# Binder variants against a MarR family regulator

A lysine on the target stands out at this site: in the starting model, both a helix and the tail of the binder form hydrogen bonds with it. The target is a DNA-binding MarR family transcriptional regulator from Actinomycetes, and its partner is a 94-residue minibinder. All structures and binding outcomes here are predictions from modeled interfaces, not measurements.

Target sequence: MDFREAPARLRALPSYAITLAAARAGQLVVDRVAELGVSKAAYGVLAVIEEFGPSSQADLGRRLGMDRRSVSEEAVGLEHAGLVSRGPDPADSRRNRLEITAAGRDVLARLDSSFRAVQDELFASLSPADRAELDRILALVVAPAST

Starting binder: PFDFLKRSGSNDFLEIFRAFVRYVEEEKRRNPGEPSPDENEDAAKRLVAKFLRELQEELRRQGLRALTDEEIDVLRTQLLGYLRELIDPGRYGY

Folding the sequences together gives this model.
Amino acid sequence: MDFREAPARLRALPSYAITLAAARAGQLVVDRVAELGVSKAAYGVLAVIEEFGPSSQADLGRRLGMDRRSVSEEAVGLEHAGLVSRGPDPADSRRNRLEITAAGRDVLARLDSSFRAVQDELFASLSPADRAELDRILALVVAPAST
Amino acid sequence: PFDFLKRSGSNDFLEIFRAFVRYVEEEKRRNPGEPSPDENEDAAKRLVAKFLRELQEELRRQGLRALTDEEIDVLRTQLLGYLRELIDPGRYGY
């Protein structure tokens, strides 16, 4: 969707512009992440395991807001790609936990660079001062103070 | 589109995924007036099925290890997942 081609009533709504900006950001993320041979959902899974250590699929679902089927599908795919492996839960050997591999850490580090590049591309037309102000304004919008 | 098979055969799922990304771009270039796989769920399913059939046929032609039924199911899910992320790029918020 091109903002300039939209009708004036829509262009007058900042909420419409936010929707288009989110779509553009999402597209840039998907494109850059795919260059590494993974989905962007993989980033969330790898990030949780790297930060919190070996994680069950239930843990992943809670932390990422993903349903059980989606978590299972991502976990199986990452395992087949060699980015995670299954190991016994140290606290309960009857359960499995997903662990990140050396290849998974390498992919995660490259994903971090990809996400930084997305920010630079998406906001390339903003001055550093404008980017700082945008961060402040967005924080107010996504986390209303009087809840 | 299957040149990577000389290096890794059917063993590198990252390379298969990347090959699919290129395959999608080629299909979009060749068929600009048709339903795009990154905009249409049925087109996405058809393209994934076509890619996996062609990949499996090429593995057989080159005498390389064929993908198992389980591996095909995993890849189908992964490749559809990629196209669904293109259809809905805001999924998961990042």
């Amino acid at each position: 969707m091109d903002f300039r081609e939209a009708p004036a009533r829509l262009r007058a709504l900042p909420s419409y512009a936010i929707t288009l900006a989110a779509a553009r950001a999402g597209q840039l993320v998907v494109d850059r992440v795919a260059e590494l041979g993974v989905s962007k959902a993989a980033y969330g899974v790898l990030a949780v395991i790297e930060e919190f250590g070996p994680s069950s699929q239930a843990d992943l679902g809670r932390r990422l807001g993903m349903d059980r089927r989606s978590v299972s599908e991502e976990a199986v795919g990452l395992e087949h790609a060699g980015l995670v492996s299954r190991g016994p839960d140290p606290a309960d050997s009857r359960r499995n936990r997903l662990e990140i591999t050396a290849a998974g850490r390498d992919v995660l580090a490259r994903l971090d660079s990809s996400f930084r590049a997305v920010q630079d591309e998406l906001f390339a037309s903003l001055s550093p001062a404008d980017r700082a102000e945008l961060d402040r304004i967005l924080a107010l919008v996504v986390a209303p103070a009087s809840t | 589109p299957f040149d990577f098979l000389k290096r890794s055969g059917s063993n590198d799922f990252l390379e298969i995924f990347r090959a699919f990304v290129r395959y999608v771009e080629e299909e979009k270039r060749r068929n600009p007036g048709e339903p795009s796989p990154d905009e249409n769920e049925d087109a996405a399913k058809r393209l994934v099925a076509k890619f996996l059939r062609e990949l499996q046929e090429e593995l057989r032609r080159q005498g390389l290890r064929a993908l198992t039924d389980e591996e095909i199911d995993v890849l189908r899910t992964q490749l559809l997942g990629y196209l669904r992320e293109l259809i809905d790029p805001g999924r998961y918020g990042y």

The binder meets the target through helix 2, helix 4 and its C-terminal tail. Each candidate is made from and compared with the parent sequence, the best design up to that point.

## The contact helices

V74T puts a hydroxyl in place of a methyl on helix 4, where valine rests against target V76 and H80. The variant is predicted to associate less readily than the parent sequence and is set aside. Its modeled placement is unreliable, so a poorer nonpolar fit is only a tentative explanation.

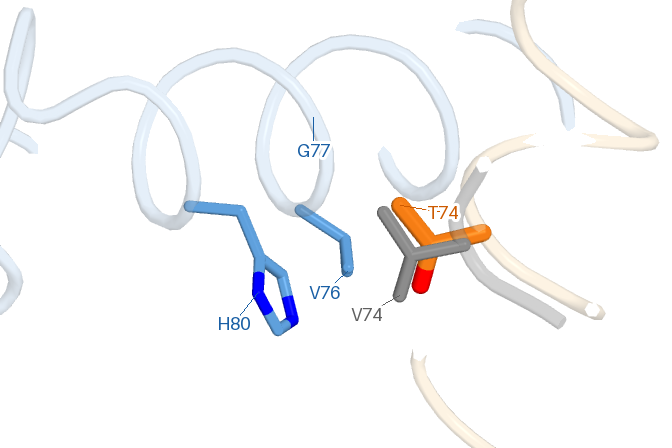
V74T beside target V76, G77 and H80, with the old side chain gray, the new one orange and target residues blue. These views use one predicted model apiece and draw its polar contacts as dashes; the text counts only contacts that most of the models share.

L86R replaces a helix 4 leucine that touches target V30. The predicted consequence for complex formation is a gain, and the swap is carried forward. Arginine keeps the V30 contact and adds a salt bridge to target D31, so charge pairing probably accounts for the benefit.

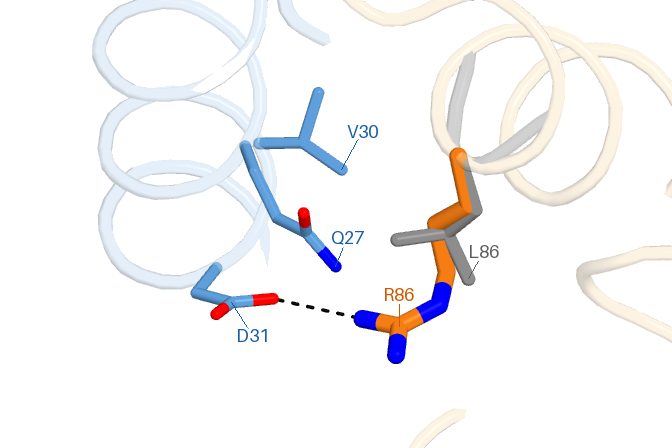
L86R with target Q27, V30 and D31.

F17Y adds a hydroxyl to a helix 2 ring lying against target A34, G37 and V38. With this swap, the complex is expected to form more readily, and Y17 joins the parent sequence. Tyrosine touches the same residues, leaving the improvement unexplained by the contacts.

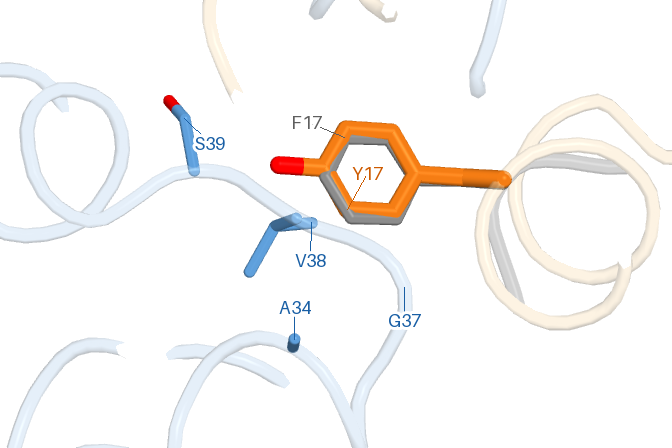
F17Y with target A34, G37, V38 and S39.

G81N and I87R together alter helix 4 positions that have no lasting contact with the target. The candidate is predicted to associate more readily, and both swaps are kept. Binder N81 hydrogen-bonds to target E73, while R87 finds no steady partner and R86 loses contact with target V30. The new bond may help, as may replacing a flexible glycine within a helix, but neither swap can be credited alone.

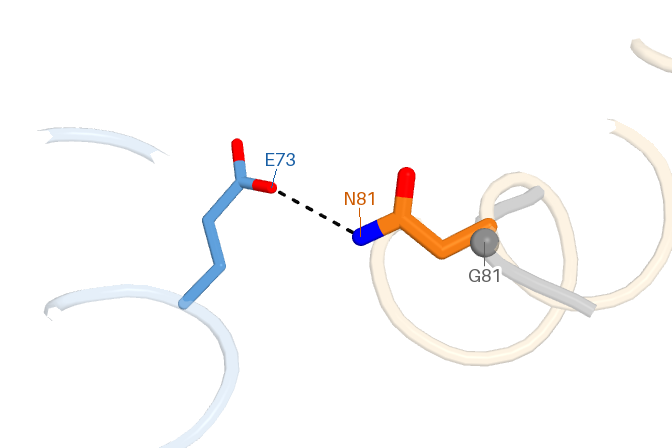
G81N with target E73.

## Around target K40

P89Y replaces a tail proline that sits against target G26 and Q27 and hydrogen-bonds through its backbone to K40. The computed effect on complex formation is a large loss, so proline stays. Tyrosine touches target G26 and K40, and binder Y94 picks up target Y16. However, binder R91 loses its links to target K40 and D67, and binder Y92 leaves target A41. Proline's rigidity probably helps position the tail.

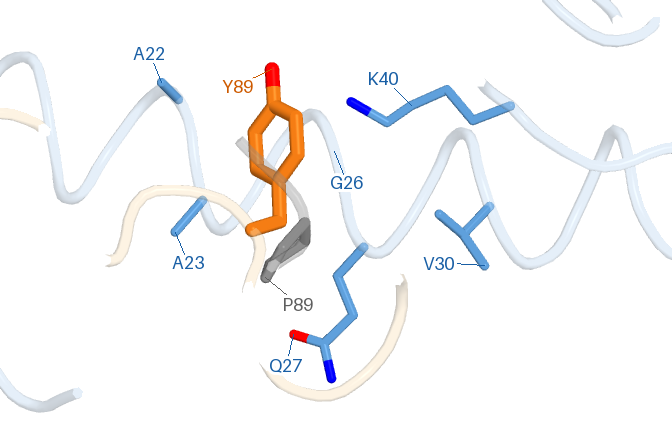
P89Y with target A22, A23, G26, Q27, V30 and K40.

E85Q neutralizes a helix 4 glutamate that touches target S39 and K40, bonds to the backbone of K40 and A41, and lies near the target's like-charged E74. If the binder takes this swap, its complex is predicted to form about as readily, and the parent sequence stands. Glutamine touches target V30 and K40 without those backbone bonds, and binder L14 loses target L83. Relief of repulsion may offset the lost bonding.

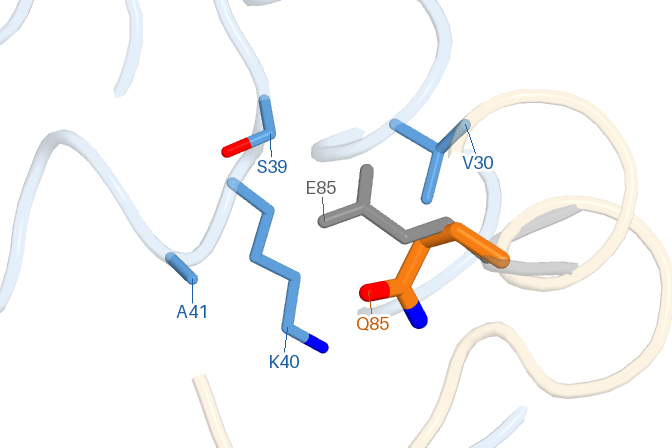
E85Q with target V30, S39, K40 and A41.

## The surface near target H80 and L83

L14H changes a helix 2 leucine nestled against target G37, A81 and L83. This variant is modeled as associating far less readily and is dropped. Histidine bonds to the backbone of target L36 and G37 and still touches L83, but no longer A81. The polar bonds seem a poor substitute for leucine's hydrophobic fit.

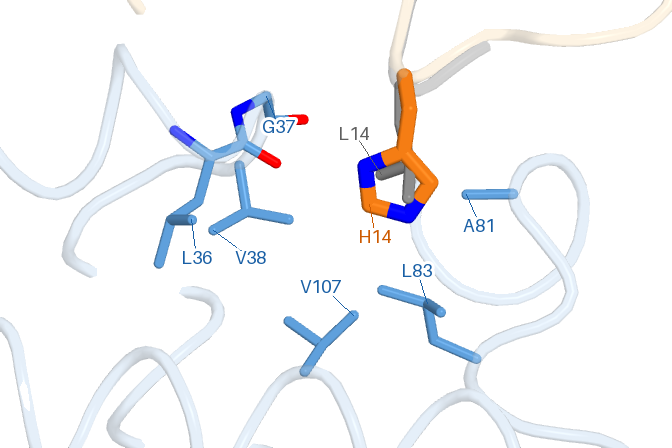
L14H with target L36, G37, V38, A81, L83 and V107.

L14P takes the same leucine away from target G37, A81 and L83. The prediction for complex formation is a loss, and leucine remains. Proline keeps G37 and A81 but misses L83. Binder R18 also loses its bond to the target's E35 backbone, and binder R91 its salt bridge to target D67. Shorter reach and helix strain are plausible causes.

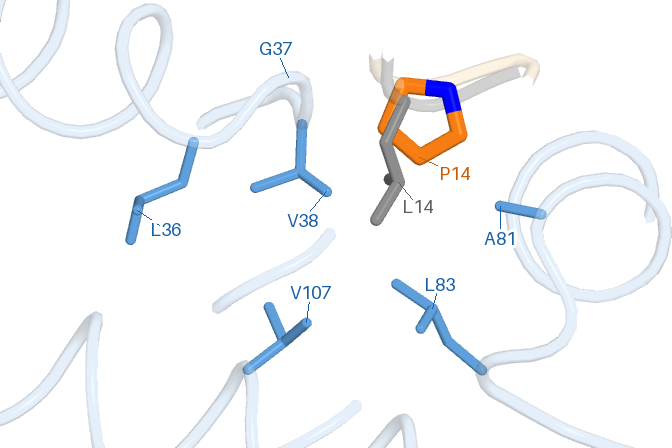
L14P with target L36, G37, V38, A81, L83 and V107.

E70D shortens a helix 4 glutamate that only grazes target H80. After this swap, the complex is expected to form about as readily, so it is not adopted. Aspartate hydrogen-bonds to H80, but a bond at the rim may gain little over bonding with water.

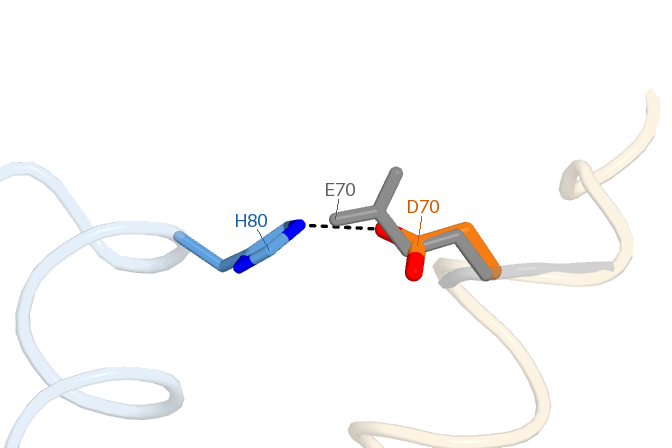
E70D with target H80.

## The tail and the helical face

Y92E puts an acid in place of a tail ring that lies on target A41 and M66. The candidate is predicted to associate far less readily and is discarded. Glutamate merely brushes target K40. Binder E85 loses its S39 contact and A41 bond on the target, and binder R91 parts from target D67. New contacts from binder Y82 to target V30 and binder G93 to target K40 apparently cannot replace the ring's nonpolar packing.

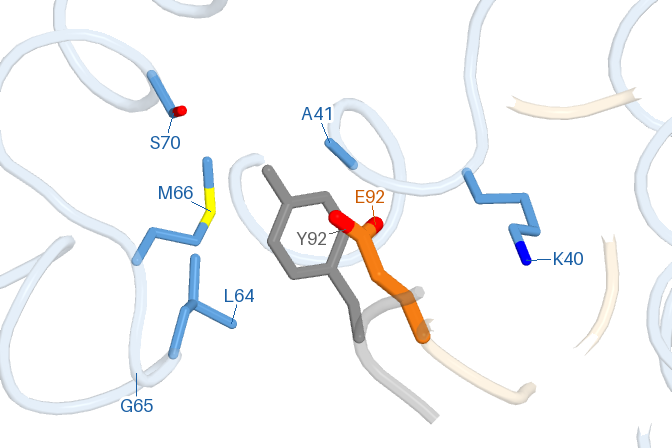
Y92E with target K40, A41, L64, G65, M66 and S70.

V74L enlarges the helix 4 valine next to target V76 and H80. The modeled result is a loss in complex formation, so valine is retained. Leucine touches both residues, but binder F13 loses target A81, binder L14 loses target L83, and binder Q78 loses its bond to the target's E73 backbone. The extra bulk may shift both helices.

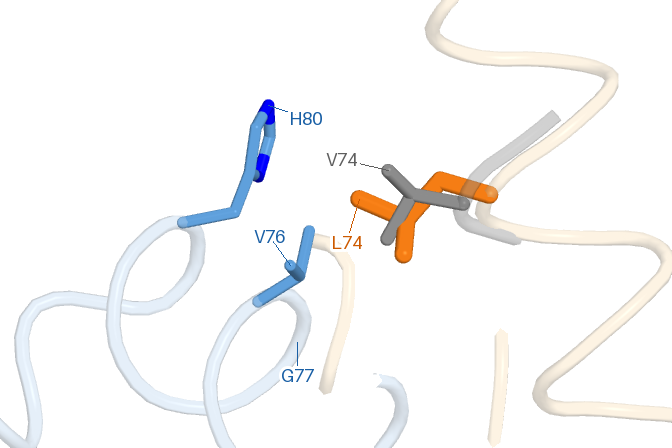
V74L with target V76, G77 and H80.

F13R and E71L replace a helix 2 ring resting on target H80 and A81 and a helix 4 glutamate that skims H80. If the binder undergoes both, its complex is predicted to form far less readily, and neither is kept. R13 retains only A81, L71 has no steady partner, and binder L14 loses target A81 and L83. Removing the ring is a likely cause, though the pair does not isolate it.

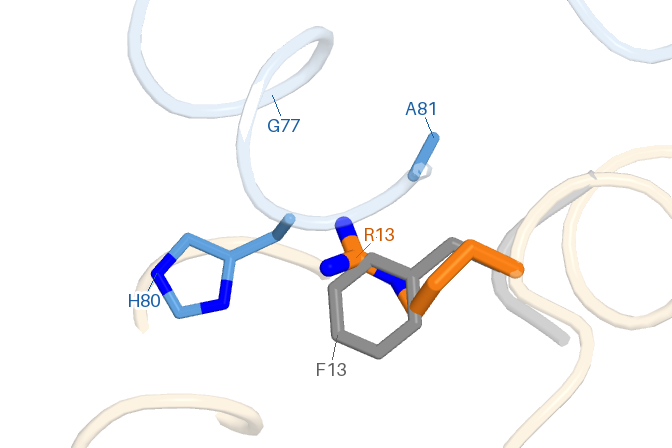
F13R with target G77, H80 and A81.

V74T returns alongside Y94F. The valine touches target V76 and H80, while the terminal tyrosine lies against target K40, Y43, G44 and F115 and bonds to the K40 and G44 backbone. The variant is expected to associate less readily and is not carried forward. Both new residues keep the packing, and binder E70 settles against target H80. F94 bonds to K40 through its own backbone but lacks the G44 bond. Since V74T alone is also unfavorable, the hydroxyl's value remains uncertain.

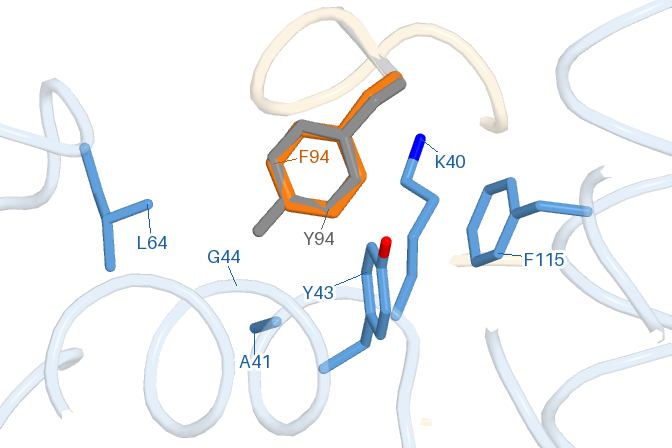
Y94F with target K40, A41, Y43, G44, L64 and F115.

## Helix 3 and the salt bridges

Q62L changes a helix 3 glutamine with no regular target contact. The predicted consequence for complex formation is essentially no difference, and the parent sequence is unchanged. Leucine does not engage the target either, which probably explains the result.

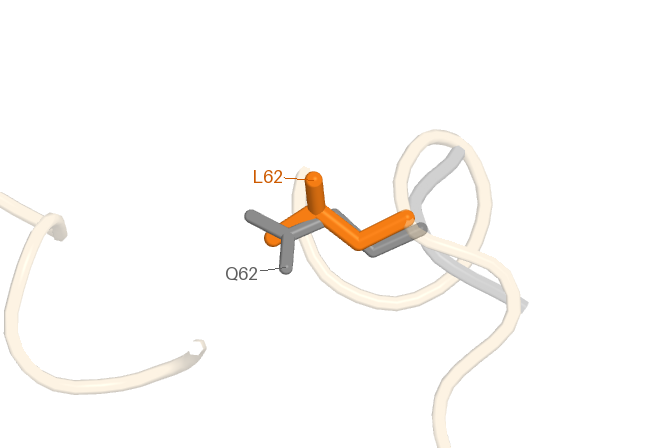
Q62L, with no target residue near enough to draw.

R91K is paired with Y92E in the tail. The arginine's backbone bonds to target K40, and it also forms a salt bridge with D67 and a hydrogen bond with S70, while the tyrosine covers target A41 and M66. With both swaps, the complex is predicted to form far less readily, so they are dropped. K91 and E92 only graze K40. Binder Y94 trades target G44 and F115 for V29, and binder V74 loses target H80. Y92E is very costly alone, so lysine's share is unclear.

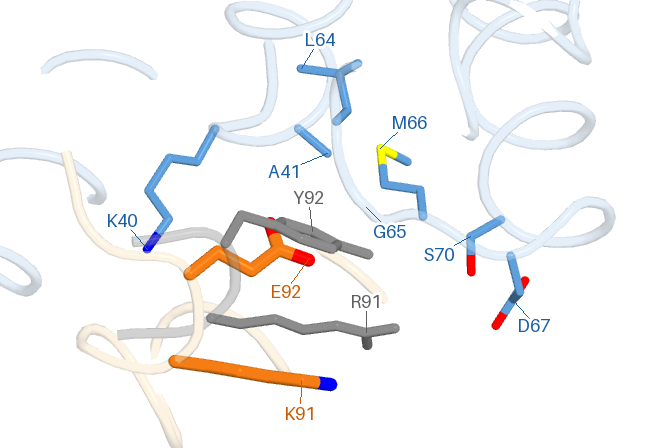
R91K and Y92E with target K40, A41, M66, D67 and S70.

Y17N and R86K replace the ring against target A34, G37 and V38 and the arginine paired with target D31. The candidate is predicted to associate less readily and is set aside. N17 touches G37 and bonds to its backbone but gives up A34 and V38, while K86 preserves the salt bridge. Lost ring packing is the likelier cause, although neither swap is tested alone.

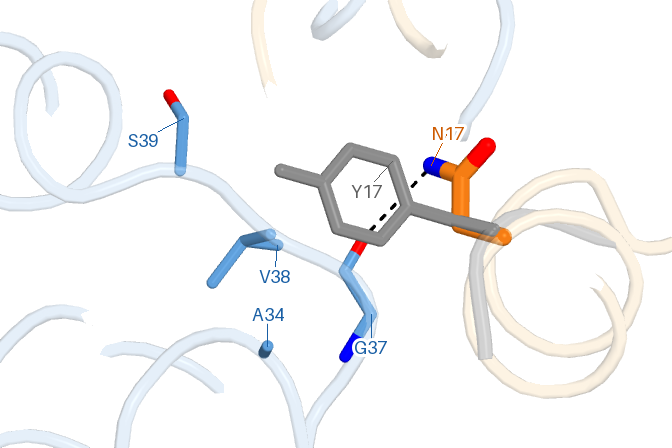
Y17N with target A34, G37, V38 and S39.

## The whole interface

The best design carries F17Y, G81N, L86R and I87R, and is predicted to associate far more readily than the starting binder.

Final binder: PFDFLKRSGSNDFLEIYRAFVRYVEEEKRRNPGEPSPDENEDAAKRLVAKFLRELQEELRRQGLRALTDEEIDVLRTQLLNYLRERRDPGRYGY

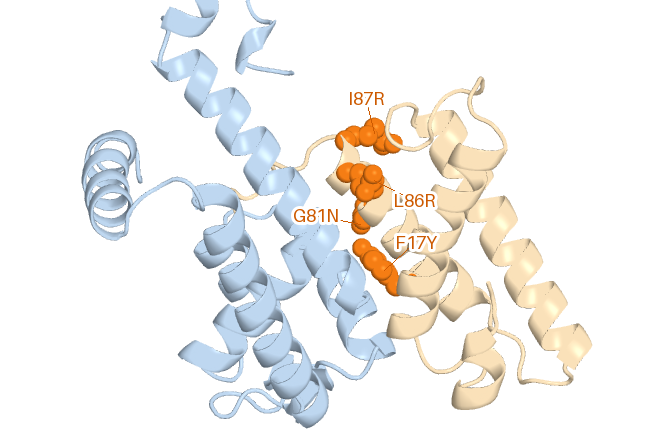
The final complex, with the target pale blue, the binder pale orange and side chains that differ from the start as orange spheres.

On helix 2, the predictions favor tyrosine at 17 against target A34, G37 and V38, leucine at 14 reaching target A81 and L83, and probably phenylalanine at 13. On helix 4, they favor valine at 74 against target V76 and H80, and a positive side chain at 86 facing target D31. Binder N81, bonded to target E73, is supported only together with R87.

In the tail, the favored arrangement has proline at 89, tyrosine at 92 over target A41 and M66, and, less certainly, arginine at 91 beside target D67 and tyrosine at 94 against target Y43 and F115. The swaps tried at binder 62, 70 and 85 matter little. The models argue against a bulkier or more polar residue at 74, histidine or proline at 14, tyrosine at 89 and an acid at 92, and more broadly against giving up nonpolar packing to gain a hydrogen bond.